# Fitting a helical minibinder to a bacterial regulatory protein

The site on this bacterial regulatory protein posed a mixed chemical problem: exposed nonpolar side chains lay among charged ones along a helix, with loops and strands alongside. A binder had to cover the greasy surface without stranding the charges. All structures and binding changes here were computed, not measured in experiments.

Target sequence: MSDERTGGLSPLLNVGFYNFVLTDKVVALVRSDSAPIKRLIQQLRREGTRLIDATQGRRTRCVVFLSSGQVVLSALTQETLAKRLLRASAVLETAEEELETLASEEGDGV

Starting binder, 92 residues: SMSDAEVDAFVEETLRHFRRGNLRRALKMTLQLVGKPEAAARALRLMREAYERTPNLSPKERRIFLLMIIVLEVAAGVYGGDDYAEFLAALQ

This is the structural model for those sequences.
């Protein structure tokens, strides 16, 4: 958890094996099976500073680009991760809406 | 991070607010576990057990209880299962 925001909602995305990224820091989910992406991964390994390998040695299926410039390797597919992102957003938006509804039902006196 | 005992006490307090009709407070407390995946995973197990033991929930209480459960699923990084489908149905 690199973000020090207090009281803000920042859901976590499980990118495999309980390795988490902040959902709102994800910029792109890219398939890992093209030659250019495989070359990029090898370059990132040589650099040693931007790459986070979350595959536990399994085949990389998705490359996750973060707004920090760090890159996460995941053994989950981009479809799986995208589905998780959409569900998490919908749940947290619904929870915020429900908090507002419940607050208005309690009235304005307190 | 929260110890198991701290999580258990937090869940008990959350459920106390829920049972007293303080649904807003219970939901708000549940959201505080977003960003604490290990605590959320333990709280999720306790909350599911409590849901199974709680009879006679009104439609509103049931909706809020299910929402608390799926918030914990999101916080724990665990998605899917019947809870999410049941929650979506309760939104209708």
């Amino acid at each position: 958890m690199s973000d020090e925001r207090t009281g803000g909602l920042s859901p976590l995305l499980n990118v495999g094996f309980y390795n988490f990224v902040l959902t709102d820091k994800v910029v792109a989910l890219v398939r890992s099976d093209s030659a250019p992406i495989k070359r990029l991964i090898q370059q990132l390994r040589r650099e040693g500073t931007r790459l986070i390998d979350a595959t536990q040695g399994r085949r990389t299926r998705c490359v996750v680009f973060l707004s920090s410039g760090q890159v996460v390797l995941s053994a989950l597919t981009q479809e799986t991760l995208a589905k998780r992102l959409l569900r998490a957003s919908a749940v947290l938006e619904t929870a915020e809406e429900e908090l507002e509804t419940l607050a208005s039902e309690e009235g304005d006196g307190v | 991070s929260m110890s198991d005992a701290e999580v258990d006490a937090f869940v008990e307090e959350t459920l106390r607010h829920f049972r007293r009709g303080n649904l807003r407070r219970a939901l708000k407390m549940t959201l505080q576990l977003v960003g604490k995946p290990e605590a959320a995973a333990r709280a999720l197990r306790l909350m599911r057990e409590a849901y199974e033991r709680t009879p006679n929930l009104s439609p509103k209480e049931r909706r809020i209880f299910l929402l608390m459960i799926i918030v914990l699923e999101v916080a724990a990084g665990v998605y899917g299962g019947d809870d999410y489908a049941e929650f979506l149905a309760a939104l209708q």

In the starting model, binder helices 2 and 4 lay against the target helix, and binder Lys60 and Arg63 paired with target Glu105 and Glu98. Each variant was made from the best design so far, called the baseline, and compared with it.

## Variant 1

With R24Q+R63M+Y79F+F87L, predicted affinity fell sharply. No reliable complex emerged. In the baseline, binder Arg63 paired with target Glu98, Tyr79 hydrogen-bonded to the backbone of target Leu12, and Arg24 and Phe87 leaned on the target helix. Removing the arginine charges or the tyrosine hydroxyl may have been costly, but their effects could not be separated.

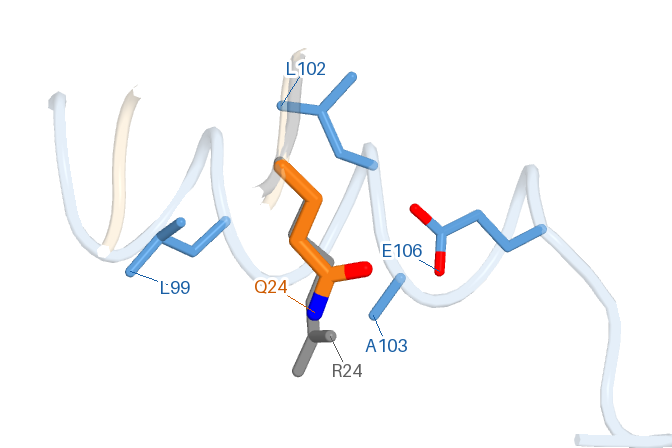
R24Q laid onto the baseline pose near target Leu102, Ala103 and Glu106, with the old side chain gray, the new one orange and target residues blue. Only one of the repeated predictions is pictured each time, with dashes for its possible hydrogen bonds; the text follows the consensus of the predictions, so the two can differ.

## Variant 2

A41R+F87E raised predicted affinity and became the baseline. On binder helix 3, Arg41 reached target Tyr18, where alanine had made no lasting contact. On helix 5, Glu87 gave up phenylalanine's contact with target Thr94. Binder Tyr84 also left the target helix, while the binder's Gly77 backbone gained a hydrogen bond to target Asn14. Arginine lies well against aromatic rings, although either mutation could have supplied the gain.

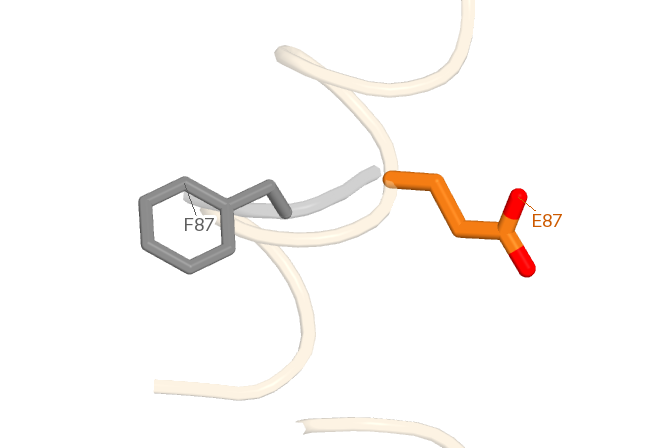
F87E, with the old binder laid onto the new pose and no target residue close enough to draw.

## Variant 3

E86A+A89L+A90L lowered predicted affinity. None of these helix 5 positions held a stable target contact before or after, so the contacts did not explain the decline.

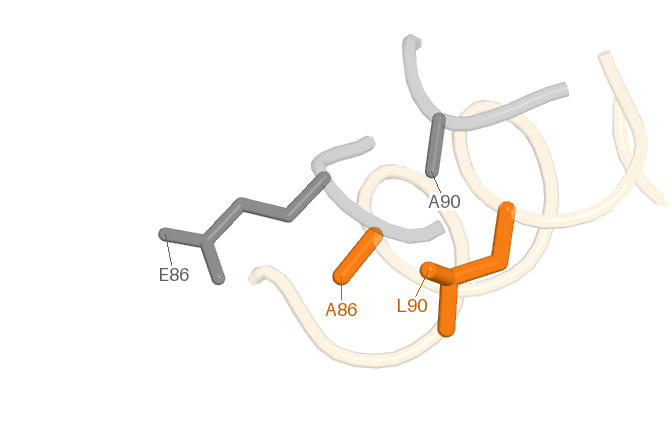
E86A and A90L, with no target residue near enough to draw.

## Variant 4

L31A+P37L+I70P+V74L brought a large fall in predicted affinity. Truncating binder Leu31 on helix 2 removed its contacts with target Leu9, Ala95 and Leu99. Binder Leu37 kept target Phe20 but lost Leu12, and binder Leu74 traded target Val91 for Leu92. Pro70 still met target Val91. Poorer coverage of the nonpolar surface was a plausible cause.

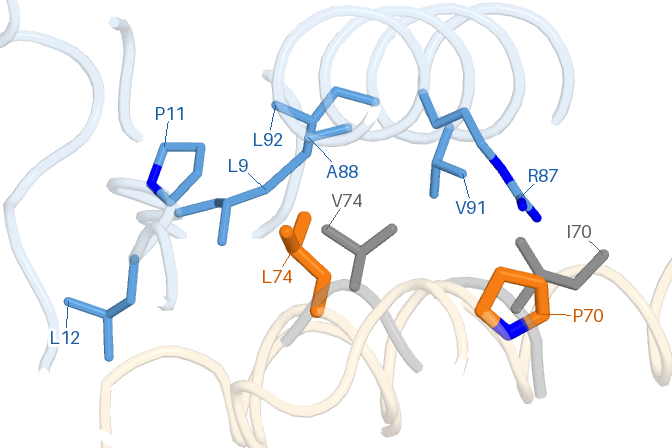
V74L and I70P near target Ala88, Val91 and Leu92.

## Variant 5

After L67A+Y79F, predicted affinity fell. Leu67 on binder helix 4 had rested against target Thr94, Ala95 and Glu98, and alanine held none of them. The ring at binder loop position 79, stripped of its hydroxyl, shifted from target Arg84 to Arg87. The missing leucine bulk seemed the simpler explanation, though it was not tested alone.

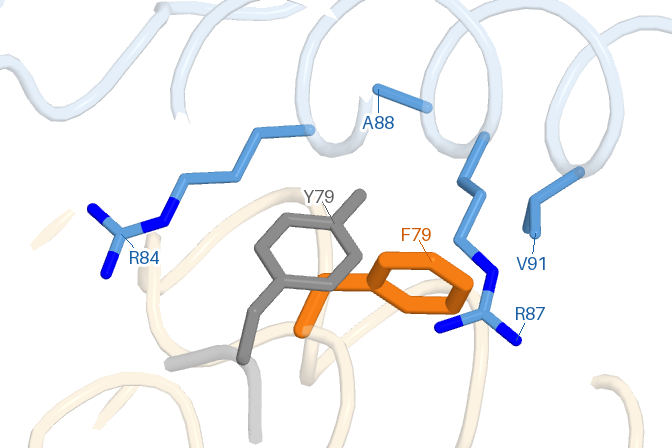
Y79F beside target Arg84, Arg87, Ala88 and Val91.

## Variant 6

With T30A+I70A+A90L, predicted affinity rose, and all three mutations were carried forward. Binder position 30 stayed out of contact, Ala70 still met target Val91, and Leu90 began to graze target Ala75 and Leu76. Elsewhere, binder Leu27 reached target Ala95, Lys28 reached target Leu99, and Glu87 formed a salt bridge with target Arg84. The smaller side chains may have let the helices settle differently against the site.

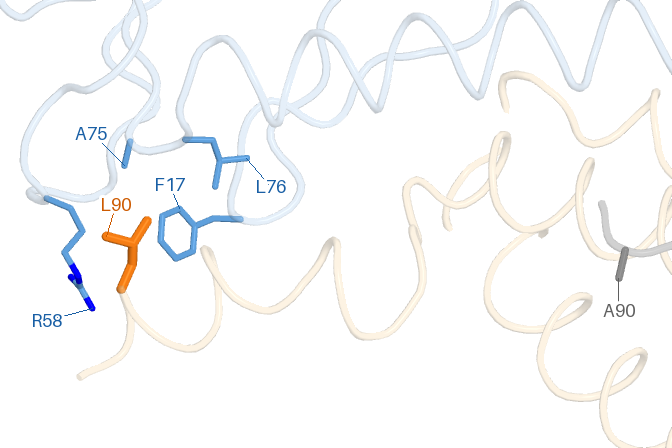
A90L near target Phe17, Arg58, Ala75 and Leu76, with the old binder laid onto the new pose.

## Variant 7

K60I+R63L+A70L+Y79A sent predicted affinity steeply down. The binder could not be placed with confidence. Nonpolar residues at positions 60 and 63 could not replace helix 4's salt bridges to target Glu105 and Glu98, and Ala79 lacked the ring that had met target Asn14 and Arg84. These losses, or renewed bulk beside target Val91, could each have contributed.

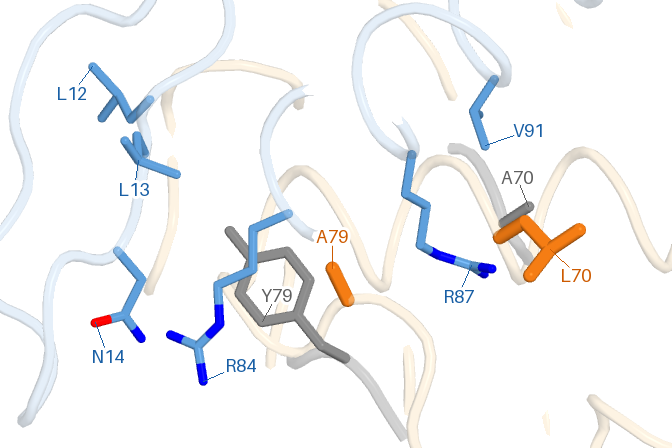
Y79A and A70L laid onto the baseline pose near target Asn14, Arg84, Arg87 and Val91.

## Variant 8

V34I+E86A+L88A+L91Q increased predicted affinity and gave the next baseline. In a binder loop, the larger Ile34 kept target Pro11 and added Leu9 and Leu92, apparently filling a nonpolar corner. On helix 5, Ala86 settled against target Thr80, position 88 remained out of contact, and Gln91 gave up target Phe17 and only brushed Arg58.

Binder Glu87 lost a hydrogen bond to the target's Phe17 backbone, but Tyr79 gained one to the target's Asn14 backbone. Binder Asp83 also paired with target Arg84, and Leu90 reached target Gly16. A better-seated helix 5 may thus have shared the credit with Ile34.

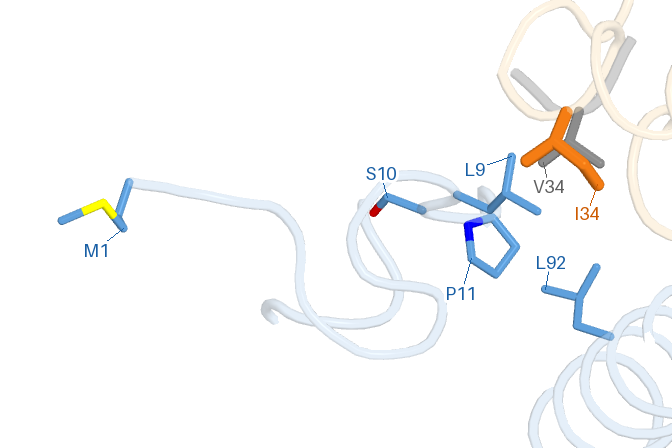
V34I beside target Leu9, Pro11 and Leu92.

## Variant 9

For L67A+G77D+A86E+L90A, the fall in predicted affinity was large. Binder Ala67 again lost hold of the target helix. Leu90 had covered target Gly16, Phe17, Ala75 and Leu76, with its backbone hydrogen-bonded to target Arg58, whereas alanine only skimmed that region. Binder Asp77 and Glu86 made hydrogen bonds to the target's Asn14 backbone and Thr80, respectively, but these apparently could not offset losing both leucines.

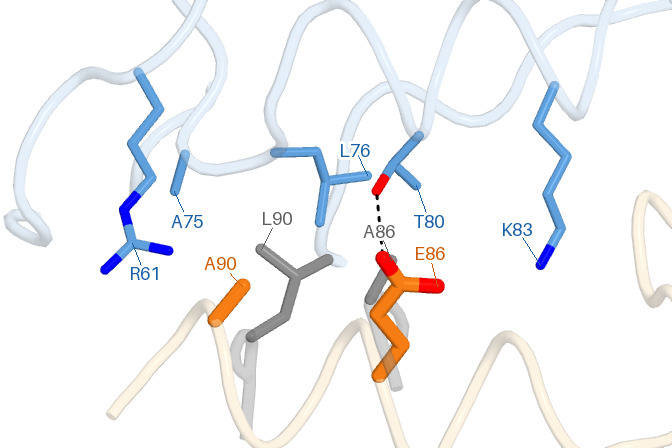
L90A and A86E near target Ala75, Leu76 and Thr80, with the old binder laid onto the new pose.

## Variant 10

L23Y+L31G+R63T+A76S greatly lowered predicted affinity. There was no dependable pose to inspect. Glycine removed the binder side chain that had covered target Leu9, Ala95 and Leu99, and may have loosened helix 2. Threonine could not sustain the salt bridge to target Glu98. The effects of Tyr23 and Ser76, at binder positions formerly near target Leu102 and Tyr18, remained unclear.

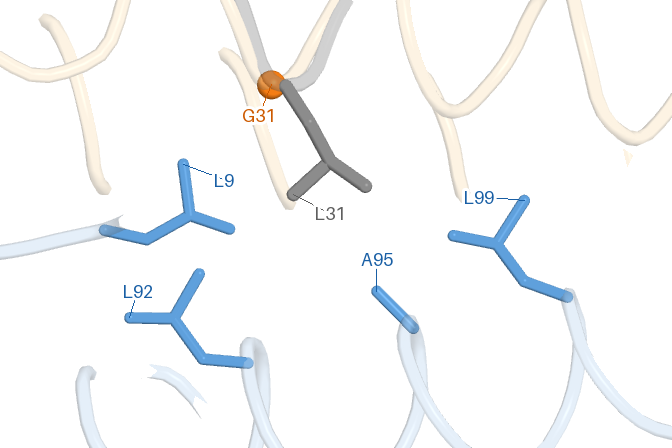
L31G laid onto the baseline pose near target Leu9, Leu92, Ala95 and Leu99.

## Variant 11

With F10H+K28R+E87Y, predicted affinity dropped far below the baseline. Binder Tyr87 lost the salt bridge to target Arg84, Arg28 only grazed target Leu99, and position 10 on helix 1 stayed off the interface. Binder Tyr79 also let go of target Asn14, and Ile34 of target Pro11. Losing the acid may have unsettled the wider fit.

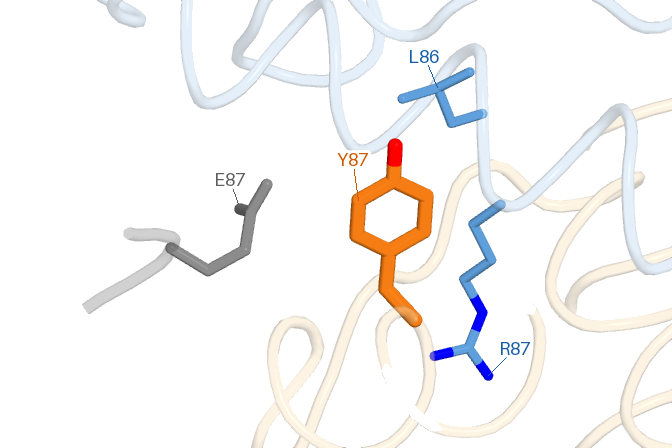
E87Y near target Leu86 and Arg87, with the old binder laid onto the new pose.

## Variant 12

R24K+D83M+E87K+L90I cut predicted affinity sharply. Binder Lys24 preserved arginine's contacts, including the salt bridge to target Glu106. By contrast, binder Met83, Lys87 and Ile90 all lacked stable contacts. Removing both acids that had paired with target Arg84, and making one position positive, probably helped release helix 5.

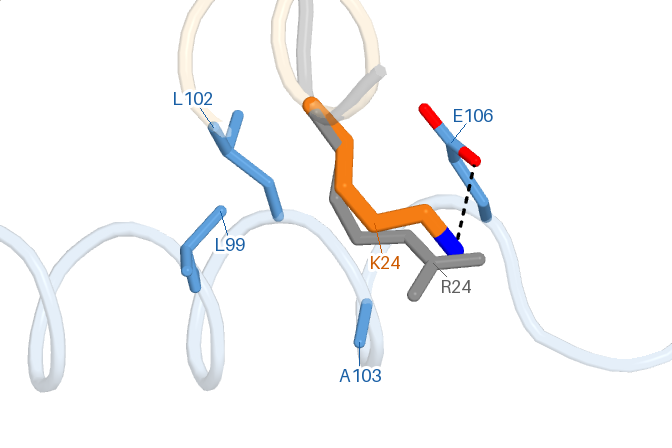
R24K beside target Leu99, Leu102, Ala103 and Glu106.

## Variant 13

T14V+H17E+E52R+A70P left predicted affinity about level, and the baseline was kept. Binder positions 14, 17 and 52 lay outside the interface, and Pro70 met target Val91 as alanine had. Proline usually strains a helix, but its tolerance here suggested that the other mutations mattered more in variant 4.

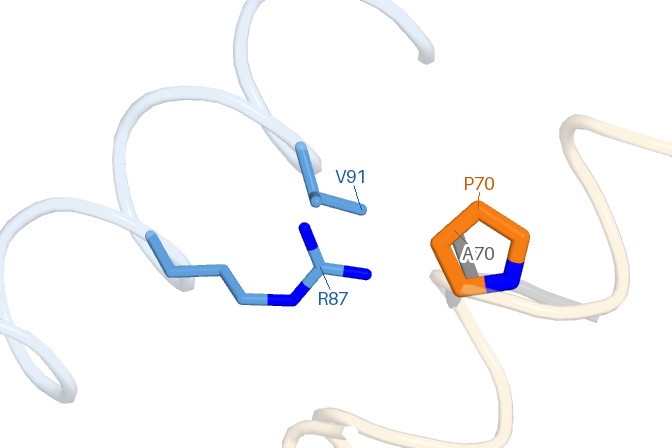
A70P beside target Arg87 and Val91.

## Variant 14

R24H+V71Q+E87R produced a steep fall in predicted affinity. Binder His24 stayed against the target helix but lost the salt bridge to target Glu106, while Gln71 brought a polar side chain against target Ala95. Reversing the charge at binder position 87 ended its pairing with target Arg84. A new bridge from binder Asp83 to target Arg87 was apparently too little compensation.

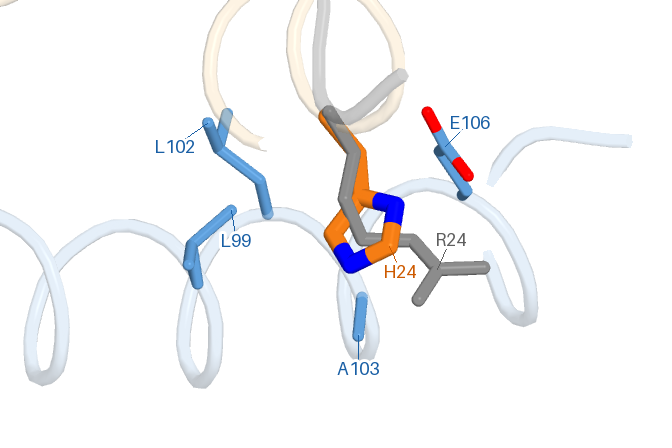
R24H beside target Leu99, Leu102, Ala103 and Glu106.

## Variant 15

After K28R+R41A+A88L+Q91L, predicted affinity was much lower. Binder Arg28 and Ala41 made only glancing contact with target Leu99 and Tyr18, respectively, and Leu88 made no stable contact. Binder Leu91 and Glu87 regained target Phe17, but Ala86 left target Thr80, Leu90 left target Gly16, and Tyr79 lost its hydrogen bond to target Asn14. Helix 5 seemed to slip back toward its earlier arrangement.

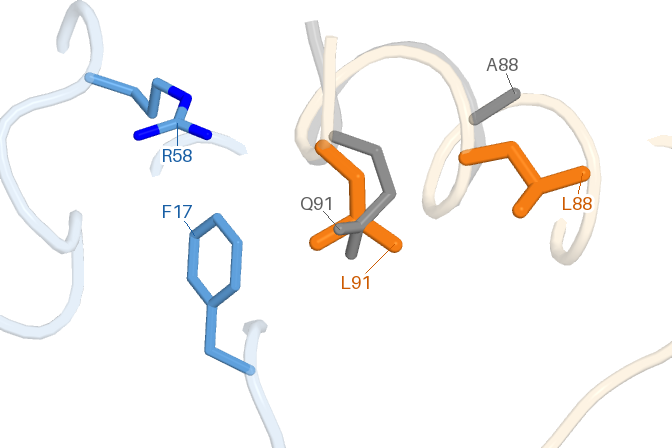
Q91L and A88L, with target Phe17 and Arg58.

## Variant 16

L23V+K60F+I64V+L90I reduced predicted affinity. Binder Phe60 exchanged the salt bridge to target Glu105 for contact with target Leu102, Val64 scarcely reached target Glu98, and Arg24 lost its packing against target Glu106. Binder Val23 retained target Leu102, and Ile90 kept most of leucine's contacts, missing target Gly16. The weaker grip of helix 4 was a possible cause.

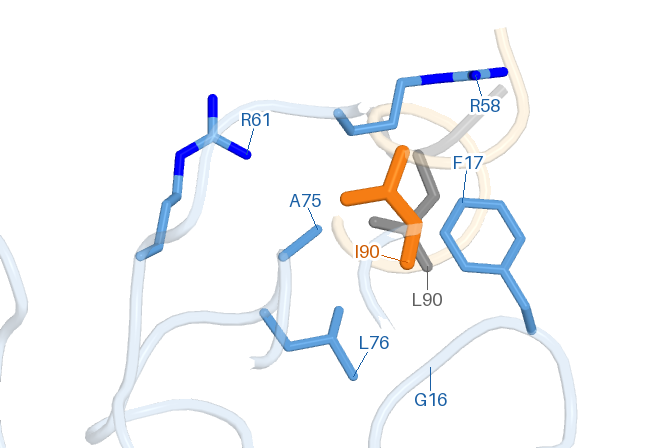
L90I among target Gly16, Phe17, Arg58, Ala75 and Leu76.

## Variant 17

With D82E+L90D+Q91E, predicted affinity fell a long way. Binder Glu82 switched from target Lys83 to Arg84, which lost its bridge to binder Asp83. Binder Asp90 paired with target Arg61 but abandoned leucine's nonpolar patch, and Glu91 found no steady partner. The new salt bridges apparently did not repay the lost packing.

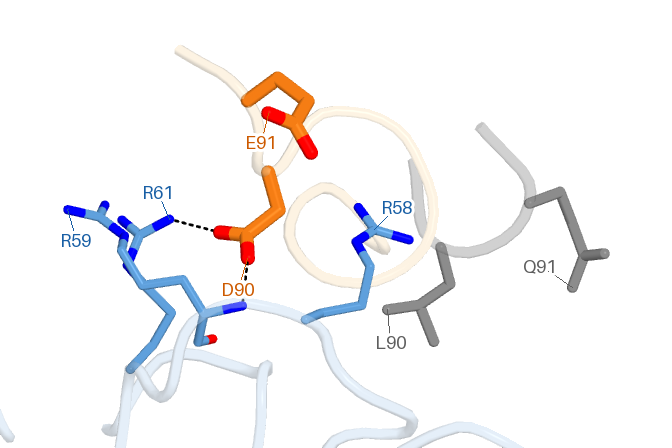
L90D and Q91E near target Arg58, Arg59 and Arg61, with the old binder laid onto the new pose.

## What the predictions favored

Variant 8 was the best design, with predicted affinity far above the start. It carried A41R+F87E, T30A+I70A+A90L and V34I+E86A+L88A+L91Q.

Final sequence: SMSDAEVDAFVEETLRHFRRGNLRRALKMALQLIGKPEAARRALRLMREAYERTPNLSPKERRIFLLMIAVLEVAAGVYGGDDYAAEAALQQ

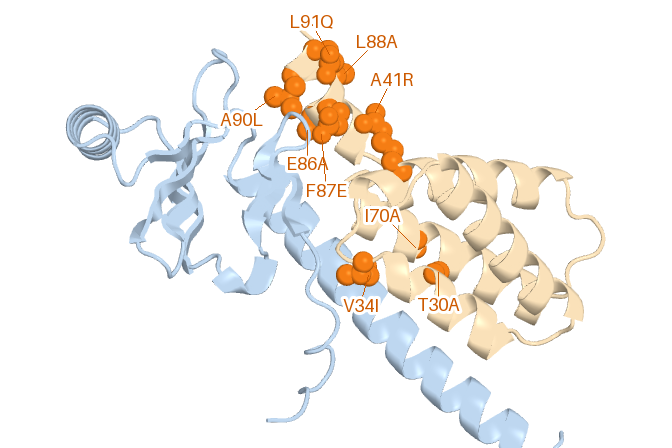
The final complex, with the target pale blue, the binder pale orange and side chains that differ from the start as orange spheres.

Because mutations always came in groups, preferences at single positions remained inferences. The predictions favored an aliphatic center, with binder Leu27, Leu31 and Leu67 around target Ala95, and Ile34 against target Leu9, Pro11 and Leu92. A small residue at binder position 70 sufficed against target Val91. Leucine at binder position 90 suited the patch around target Phe17 and Leu76, provided helix 5 lay close enough to reach it.

Around that center, the predictions favored complementary charges: positive binder residues at 24, 60 and 63 for target Glu106, Glu105 and Glu98, and acids at 82, 83 and 87 for target Lys83 and Arg84. Binder Arg41 against target Tyr18, and hydrogen bonds from Gly77 and Tyr79 to target Asn14, completed the edge. The changes to avoid, by these predictions, were truncating the interface leucines, putting an acid at position 90, and removing or reversing the paired charges.